The site on the flagellar assembly factor FliW posed a problem of mixed chemistry. Its phenylalanines and leucines lay mostly in loops, among acidic and other polar residues, so a binder had to cover greasy surface without stranding groups that need water or a hydrogen bond. Every structure and binding outcome here was predicted by computation, not measured.

The target sequence was: MVIQTKYHGEMNLDEKEVLHFPSGIPGFLEEKKFVLVPLDHNSPFVILQSIRSADLGFVVVNPFDFTQEYEFKLSDGEKERLQIEDNFSISVYTILTLKEPFEESTVNLQGPIIINENKKLAKQIILSDSTYTTKHKLFIEKTAK

The starting design, a helical minibinder of 88 residues, was: LYELFLELRRLHEEVMRLKKEGRSVSEPIERFKEAVRRVTSDRAFRERVFSMLDGTERAVNAGSPDDVVRLYALAVALRIYRTALRNQ

Here is the predicted structure of the unmutated complex.
């Protein structure tokens, strides 16, 4: 299939790679289909690109690559909605907010995107009972002393 | 590696300025690559960083949105940061 993307222009994609968000994404409830498109094969950044809307692409990252203590439990309801049967087929991403200067950029640890890779089902969940923030800074600025 | 992080900030500022002026970014990118070579001989690290720096140059030459250039800069920064954490 051929789509228009925010960062990669026109792309030809395999329909099997399409992720289904039955509930959409908060703020974009009518956006039901996305694809993950890496920025570059050596980059940690991936674009969660809307199939329908070329201008809608979230920059996402694997939160476990820079937040070793990040953890949460999926409720039985969320597991059921995502048809999750085991942990081996789960991917987790968090949405990046890009800032200038770039070291002020943040990730939304309160609202991870959970993907069942086998079923191609996904959802952004909200960790309402956690202390995680929506604006977690990617790195700590060091003062040279 | 802290020194590379400071150099990256300077590189990014220069790249954004030159992009706005419609000028080549090749020279400052090559200067930063040399700085990386002076700090480490790790081939995997160099390849990842240089690939993203090359991505920066391609994005500028293609007239890509500023956010694409910023994402490449952030990717380099994260690679440096994660390498520094691993070495501790």
């Amino acid at each position: 299939m051929v789509i228009q993307t925010k960062y990669h222009g026109e792309m030809n994609l395999d329909e099997k790679e399409v992720l289904h968000f039955p509930s959409g994404i908060p703020g974009f409830l009518e956006e039901k289909k996305f694809v993950l498109v890496p920025l570059d094969h050596n980059s940690p950044f991936v674009i969660l690109q809307s199939i329908r809307s070329a201008d809608l692409g979230f920059v996402v990252v694997n939160p476990f690559d820079f937040t070793q203590e990040y953890e949460f439990k999926l409720s039985d309801g969320e597991k059921e909605r995502l048809q999750i049967e085991d942990n081996f087929s789960i991917s987790v991403y968090t949405i990046l907010t890009l800032k200038e200067p770039f070291e002020e950029s943040t990730v939304n640890l309160q609202g991870p995107i959970i993907i069942n890779e086998n079923k191609k089902l996904a959802k952004q969940i909200i960790l309402s009972d956690s202390t995680y923030t929506t604006k977690h800074k990617l790195f700590i600025e060091k003062t040279a002393k | 590696l802290y020194e590379l992080f400071l150099e990256l900030r300077r590189l990014h500022e220069e790249v954004m300025r030159l992009k706005k002026e419609g000028r080549s970014v090749s020279e400052p990118i090559e200067r930063f690559k040399e700085a990386v070579r002076r700090v480490t001989s790790d081939r995997a690290f160099r390849e990842r960083v240089f690939s993203m720096l090359d991505g920066t140059e391609r994005a500028v030459n293609a007239g890509s949105p500023d956010d694409v250039v910023r994402l490449y800069a952030l990717a380099v920064a994260l690679r440096i940061y994660r390498t520094a954490l691993r070495n501790q």

The first variant, R70I with Q88L, ranked about level with the start and was set aside. On binder helix 4, isoleucine kept the contact with target L98 but traded a salt bridge to target E100 for packing. Binder H12 gained a hydrogen bond to that glutamate, perhaps compensating. Position 88 had no steady contact either way.

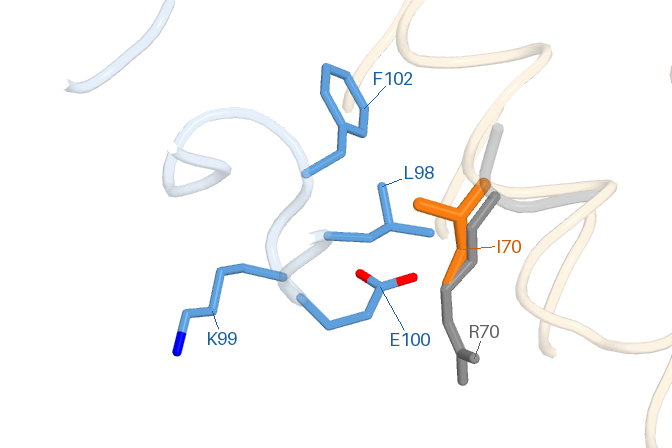
R70I is shown near target L98 and E100, with the old side chain gray, the new one orange and target residues blue. Only one of the repeated predictions is pictured each time, with dashes for its possible hydrogen bonds; the description keeps to bonds found in a majority of the models.

Y2W, M52L and D67E together gave a predicted gain and became the current lead. On helix 4, the longer glutamate kept target L98 and reached target Y7 with a hydrogen bond. On helix 3, leucine settled against target N42 and S43, which methionine had only grazed. Position 2 made no steady contact, and no mutation could be credited alone.

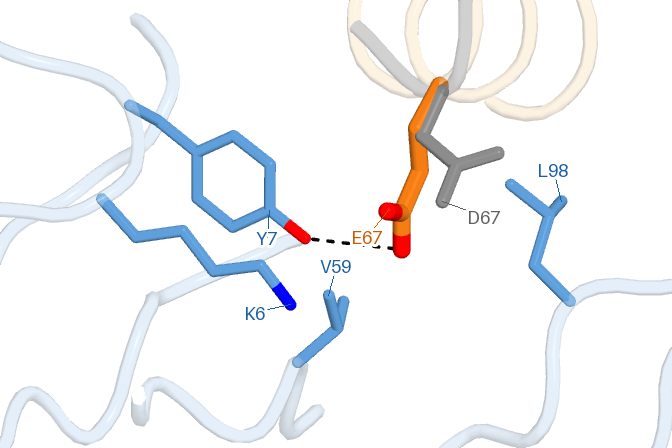
D67E is shown with target Y7 and L98.

L52M, L74I and R82Y scored below the current lead. Methionine again only brushed the target's N42 loop. On helix 4, isoleucine 74 picked up target L98 but gave up L96, S105 and L138, while tyrosine 82 moved a backbone hydrogen bond from target D65 to L138.

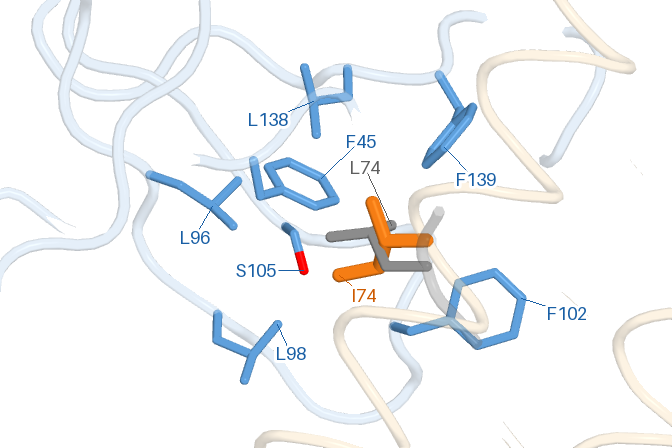
L74I is shown among target F45, L96, F102 and L138.

Pairing A73I with L74I left computed binding about unchanged, and neither was kept. Position 74 changed contacts as before and position 73 lost target F102, while new contacts appeared elsewhere, including binder F5 on that ring. Isoleucine 74 therefore seemed tolerable, at least in this pairing.

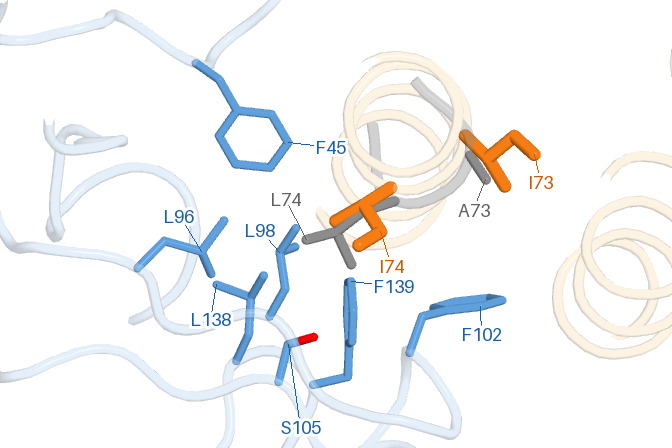
A73I and L74I are shown with target F45, F102 and F139.

With F5L and R70M, computed binding went up, and both were carried forward. Methionine gave up the salt bridge but lay against target L98, E100 and F102, plausibly because a flexible nonpolar chain could follow that loop. On helix 1, leucine 5 lost the contact with target F139, so its contribution was unclear.

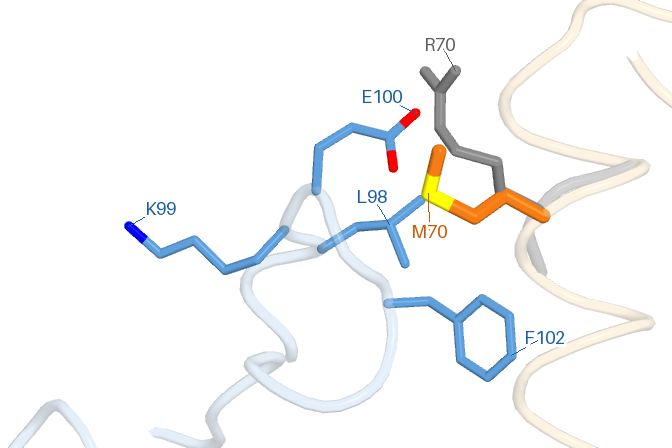
R70M is shown beside target L98, E100 and F102.

L8F, P65V and L78F were computed to be unfavorable. On helix 4, phenylalanine 78 gained target P44 but lost F45 and F139, and binder L71 also came off target F45, suggesting that the ring disturbed nearby packing. Position 8 still met target F102, while loop position 65 lost its faint touch on target Y7.

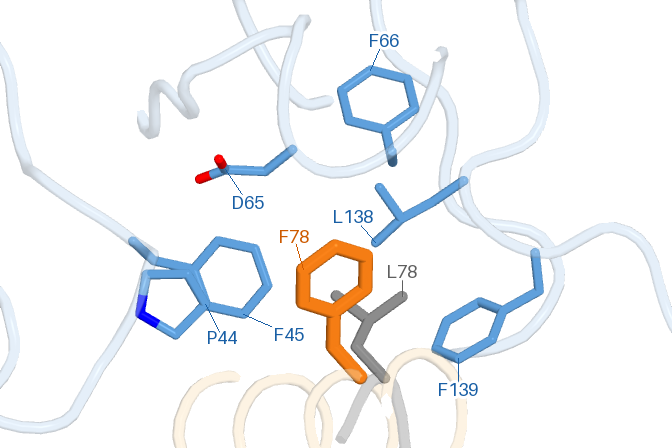
L78F is shown with target P44, F45, F66 and F139.

E67S with A75I brought a large predicted loss. The short serine lost the hydrogen bond to target Y7 and scarcely reached L98. On helix 4, isoleucine 75 kept target F45 but lost P44, and other binder residues lost their packing against target L39, N42 and S43. A branched side chain may have crowded that loop.

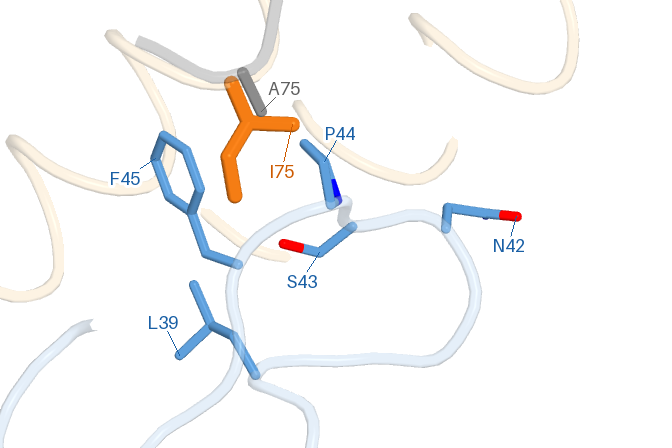
A75I is shown against target L39 and N42 through F45.

L52I and Q88E ranked worse than the current lead. Isoleucine lost target S43 and only skimmed N42, although the terminal glutamate gained a salt bridge to target K142. Since leucine and isoleucine are isomers, shape probably mattered at position 52 beyond simple greasiness.

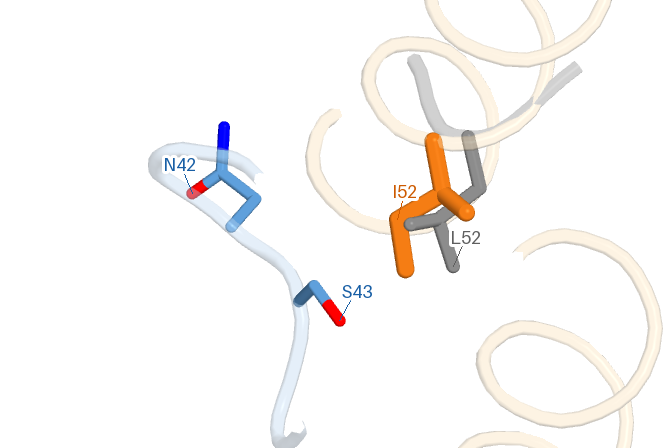
L52I is shown beside target N42 and S43.

Computed binding went down with H12Y, L52M and M70Y. On helix 1, tyrosine 12 lost histidine's contact with target F102. Methionine 52 again sat loosely on the target's N42 loop, and tyrosine 70 kept target L98 and F102 but not E100. Any of these could have contributed.

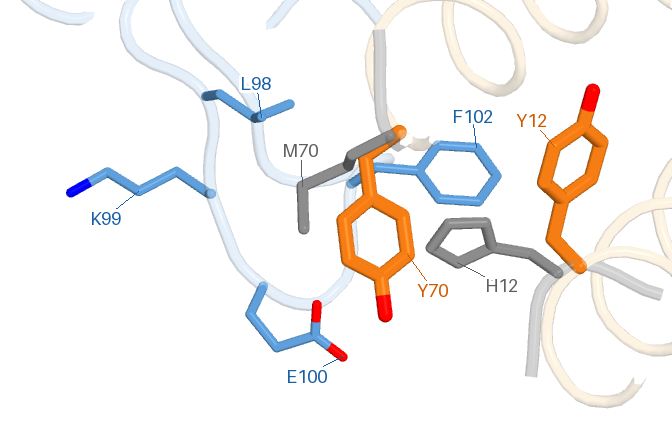
M70Y and H12Y are shown with target L98, E100 and F102.

The variant carrying W2Q and L74Y scored below the current lead. Tyrosine formed hydrogen bonds to the backbone of target K99 and F102 but left L96 and F139, and glutamine lost the contact tryptophan had by then made with target K142. The salt bridge from binder R58 to target D40 also disappeared. The new hydrogen bonds apparently did not repay these losses.

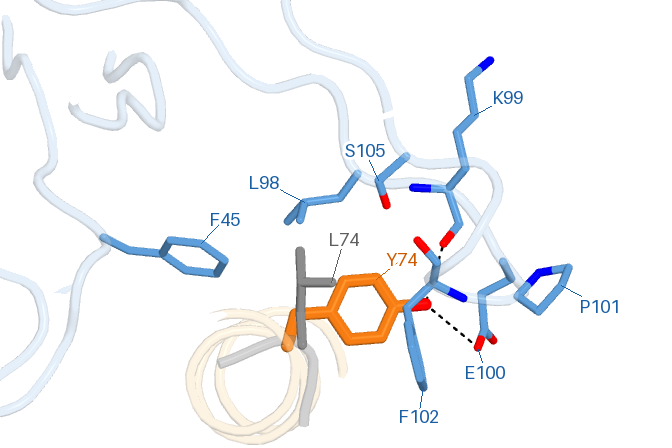
L74Y is shown with target F45, K99 and F102.

L71W and A73F, both on helix 4, produced a predicted loss. Tryptophan kept leucine's partners, target F45, V59 and L98, and added Y7 and L96, while position 73 stayed on target F102. However, binder R58 and Y72 lost their polar bonds to target D40. Extra bulk in one place may have shifted the binder in another.

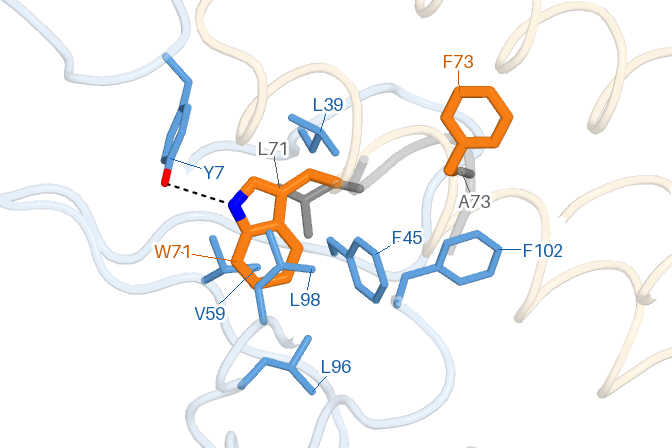
L71W and A73F are shown with target Y7, F45, V59 and F102.

H12I with M70L was computed to be unfavorable. Isoleucine 12 hardly reached target F102, and leucine 70 retained only target L98, losing E100 and F102. These branched replacements seemed to cover that loop less well than histidine and methionine had.

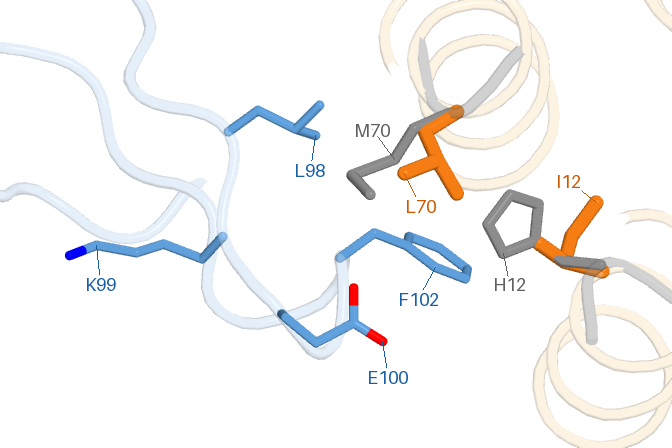
M70L and H12I are shown near target L98, E100 and F102.

P65L, A75S and Y81R ranked better and became the current lead. Leucine in the binder's loop rested on target K6 and Y7, where proline had barely reached Y7. Serine 75 exchanged packing on target P44 and F45 for a hydrogen bond to S43, plausibly suiting this polar edge while staying small. On helix 4, arginine 81 preserved tyrosine's contacts with target F139 and the I140 backbone. The three contributions could not be separated.

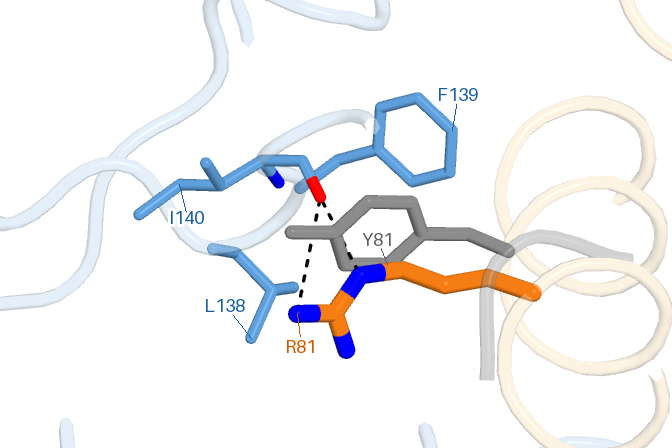
Y81R is shown with target L138, F139 and I140.

L71K, A77E and L78P scored far below the current lead, and the binder could not be placed reliably. The original residues had covered nonpolar target side chains, including F45, V59, F66 and F139. Burying charges there would likely be costly, and proline could have disrupted helix 4.

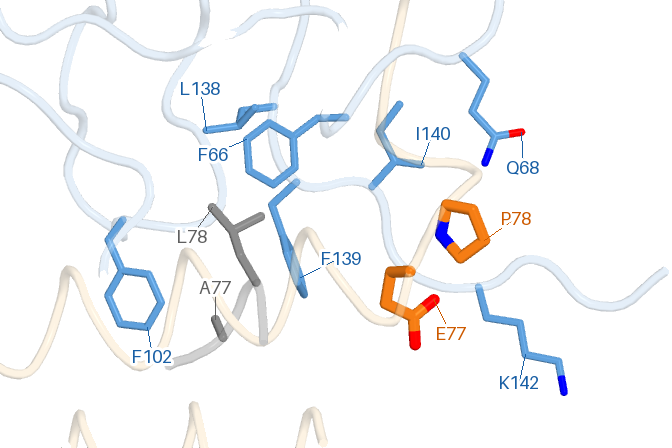
L78P and A77E are shown near target F66, L138 and F139, with the variant laid onto the earlier design's pose.

Computed binding fell sharply with L52N, V68Y and L78G, again leaving no trustworthy complex to inspect. The leucines had met target N42 and S43 and the patch around F45, while valine 68 on helix 4 had touched target Y7. Glycine probably removed packing and weakened the helix, though the other mutations may have shared the blame.

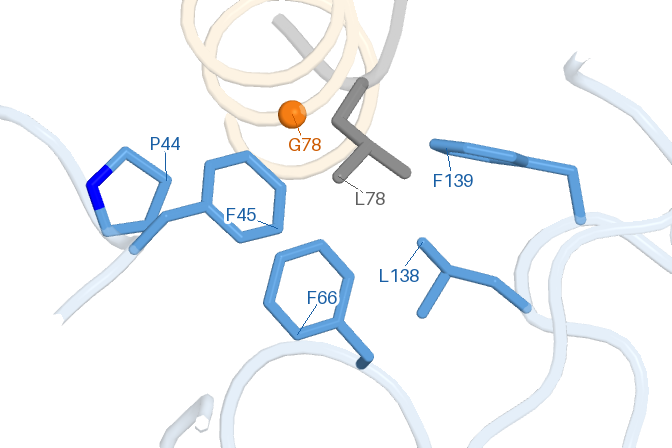
L78G is shown with target F45, F66, L138 and F139.

L8M and S51A ranked worse. On helix 3, alanine lacked the hydroxyl that had bonded to target N42, and binder R48 lost its packing there too. On helix 1, methionine only grazed target F102, where leucine had rested. Either change might explain the result.

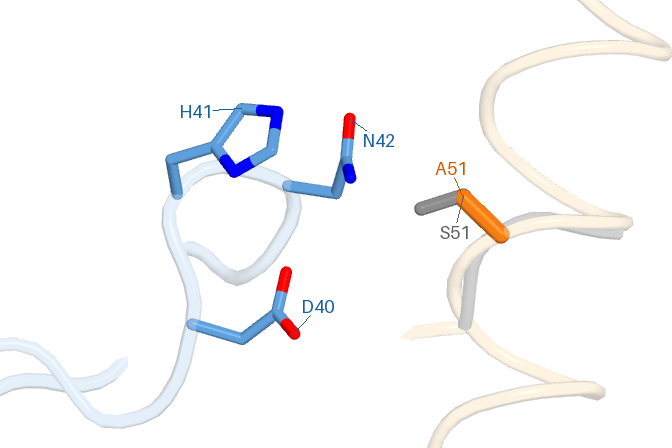
S51A is shown beside target D40, H41 and N42.

L74F with R79A gave a predicted gain, and both were kept. Leucine 74 had by then touched only target F45 and F102, and phenylalanine extended this to S105, L138 and F139. Alanine 79 gave up a hydrogen bond to the target N42 backbone. The ring plausibly suited this aromatic patch, whereas tyrosine's hydroxyl may have drawn it toward the backbone, but neither mutation was tested alone.

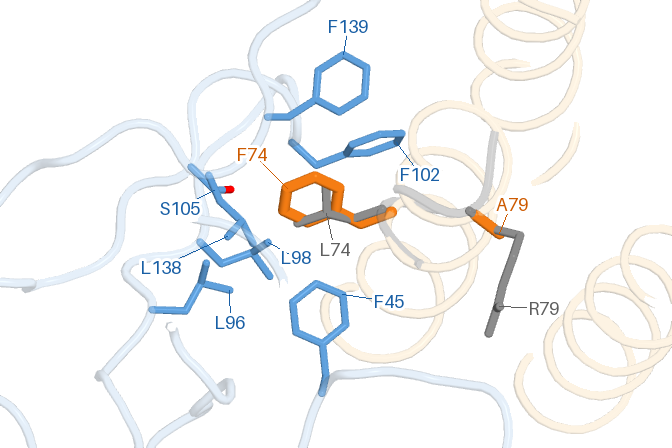
L74F and R79A are shown with target F45, F102, L138 and F139.

That variant was the best overall, ranking far better than the start, with a confidently predicted interface. It carried Y2W, F5L, M52L, P65L, D67E, R70M, L74F, A75S, R79A and Y81R.

Its sequence was: LWELLLELRRLHEEVMRLKKEGRSVSEPIERFKEAVRRVTSDRAFRERVFSLLDGTERAVNAGSLDEVVMLYAFSVALAIRRTALRNQ

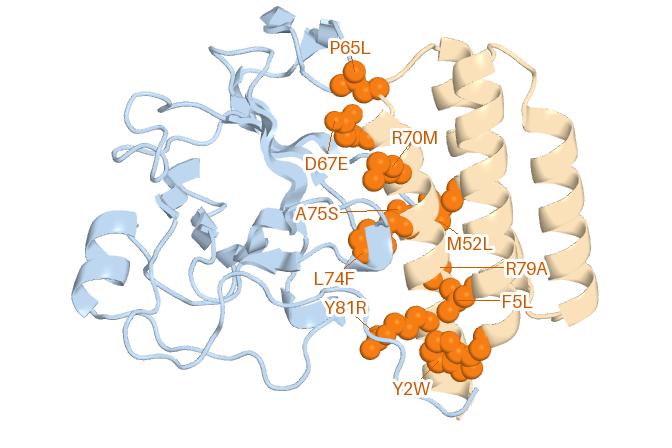
The final complex is shown with the target pale blue, the binder pale orange and side chains that differ from the start as orange spheres.

What the predictions favored against FliW was, above all, an intact helix 4 with a nonpolar face. Binder L71, F74 and L78 shared target F45 and between them covered V59, F66, L98, F102, L138 and F139. Flexible M70 lay along the target's L98 loop, while binder H12 and the small A73 and A77 met target F102.

Around that core, they favored closely fitted side chains: binder serines 51 and 75 bonding to target N42 and S43, leucine 52 beside them, and binder R58 and Y72 holding target D40. Leucine 65 and valine 68 covered target Y7, glutamate 67 met target L98, and arginine 81 bonded to the target I140 backbone.

The things to avoid, inferred from mutations made in combination, were charge or helix breakers on the nonpolar face, large rings at binder positions 71 and 78, tyrosine at 74, bulk at 75, and the replacements tried for histidine 12 and leucine 52. Added contacts or hydrogen bonds did not by themselves ensure better predicted binding.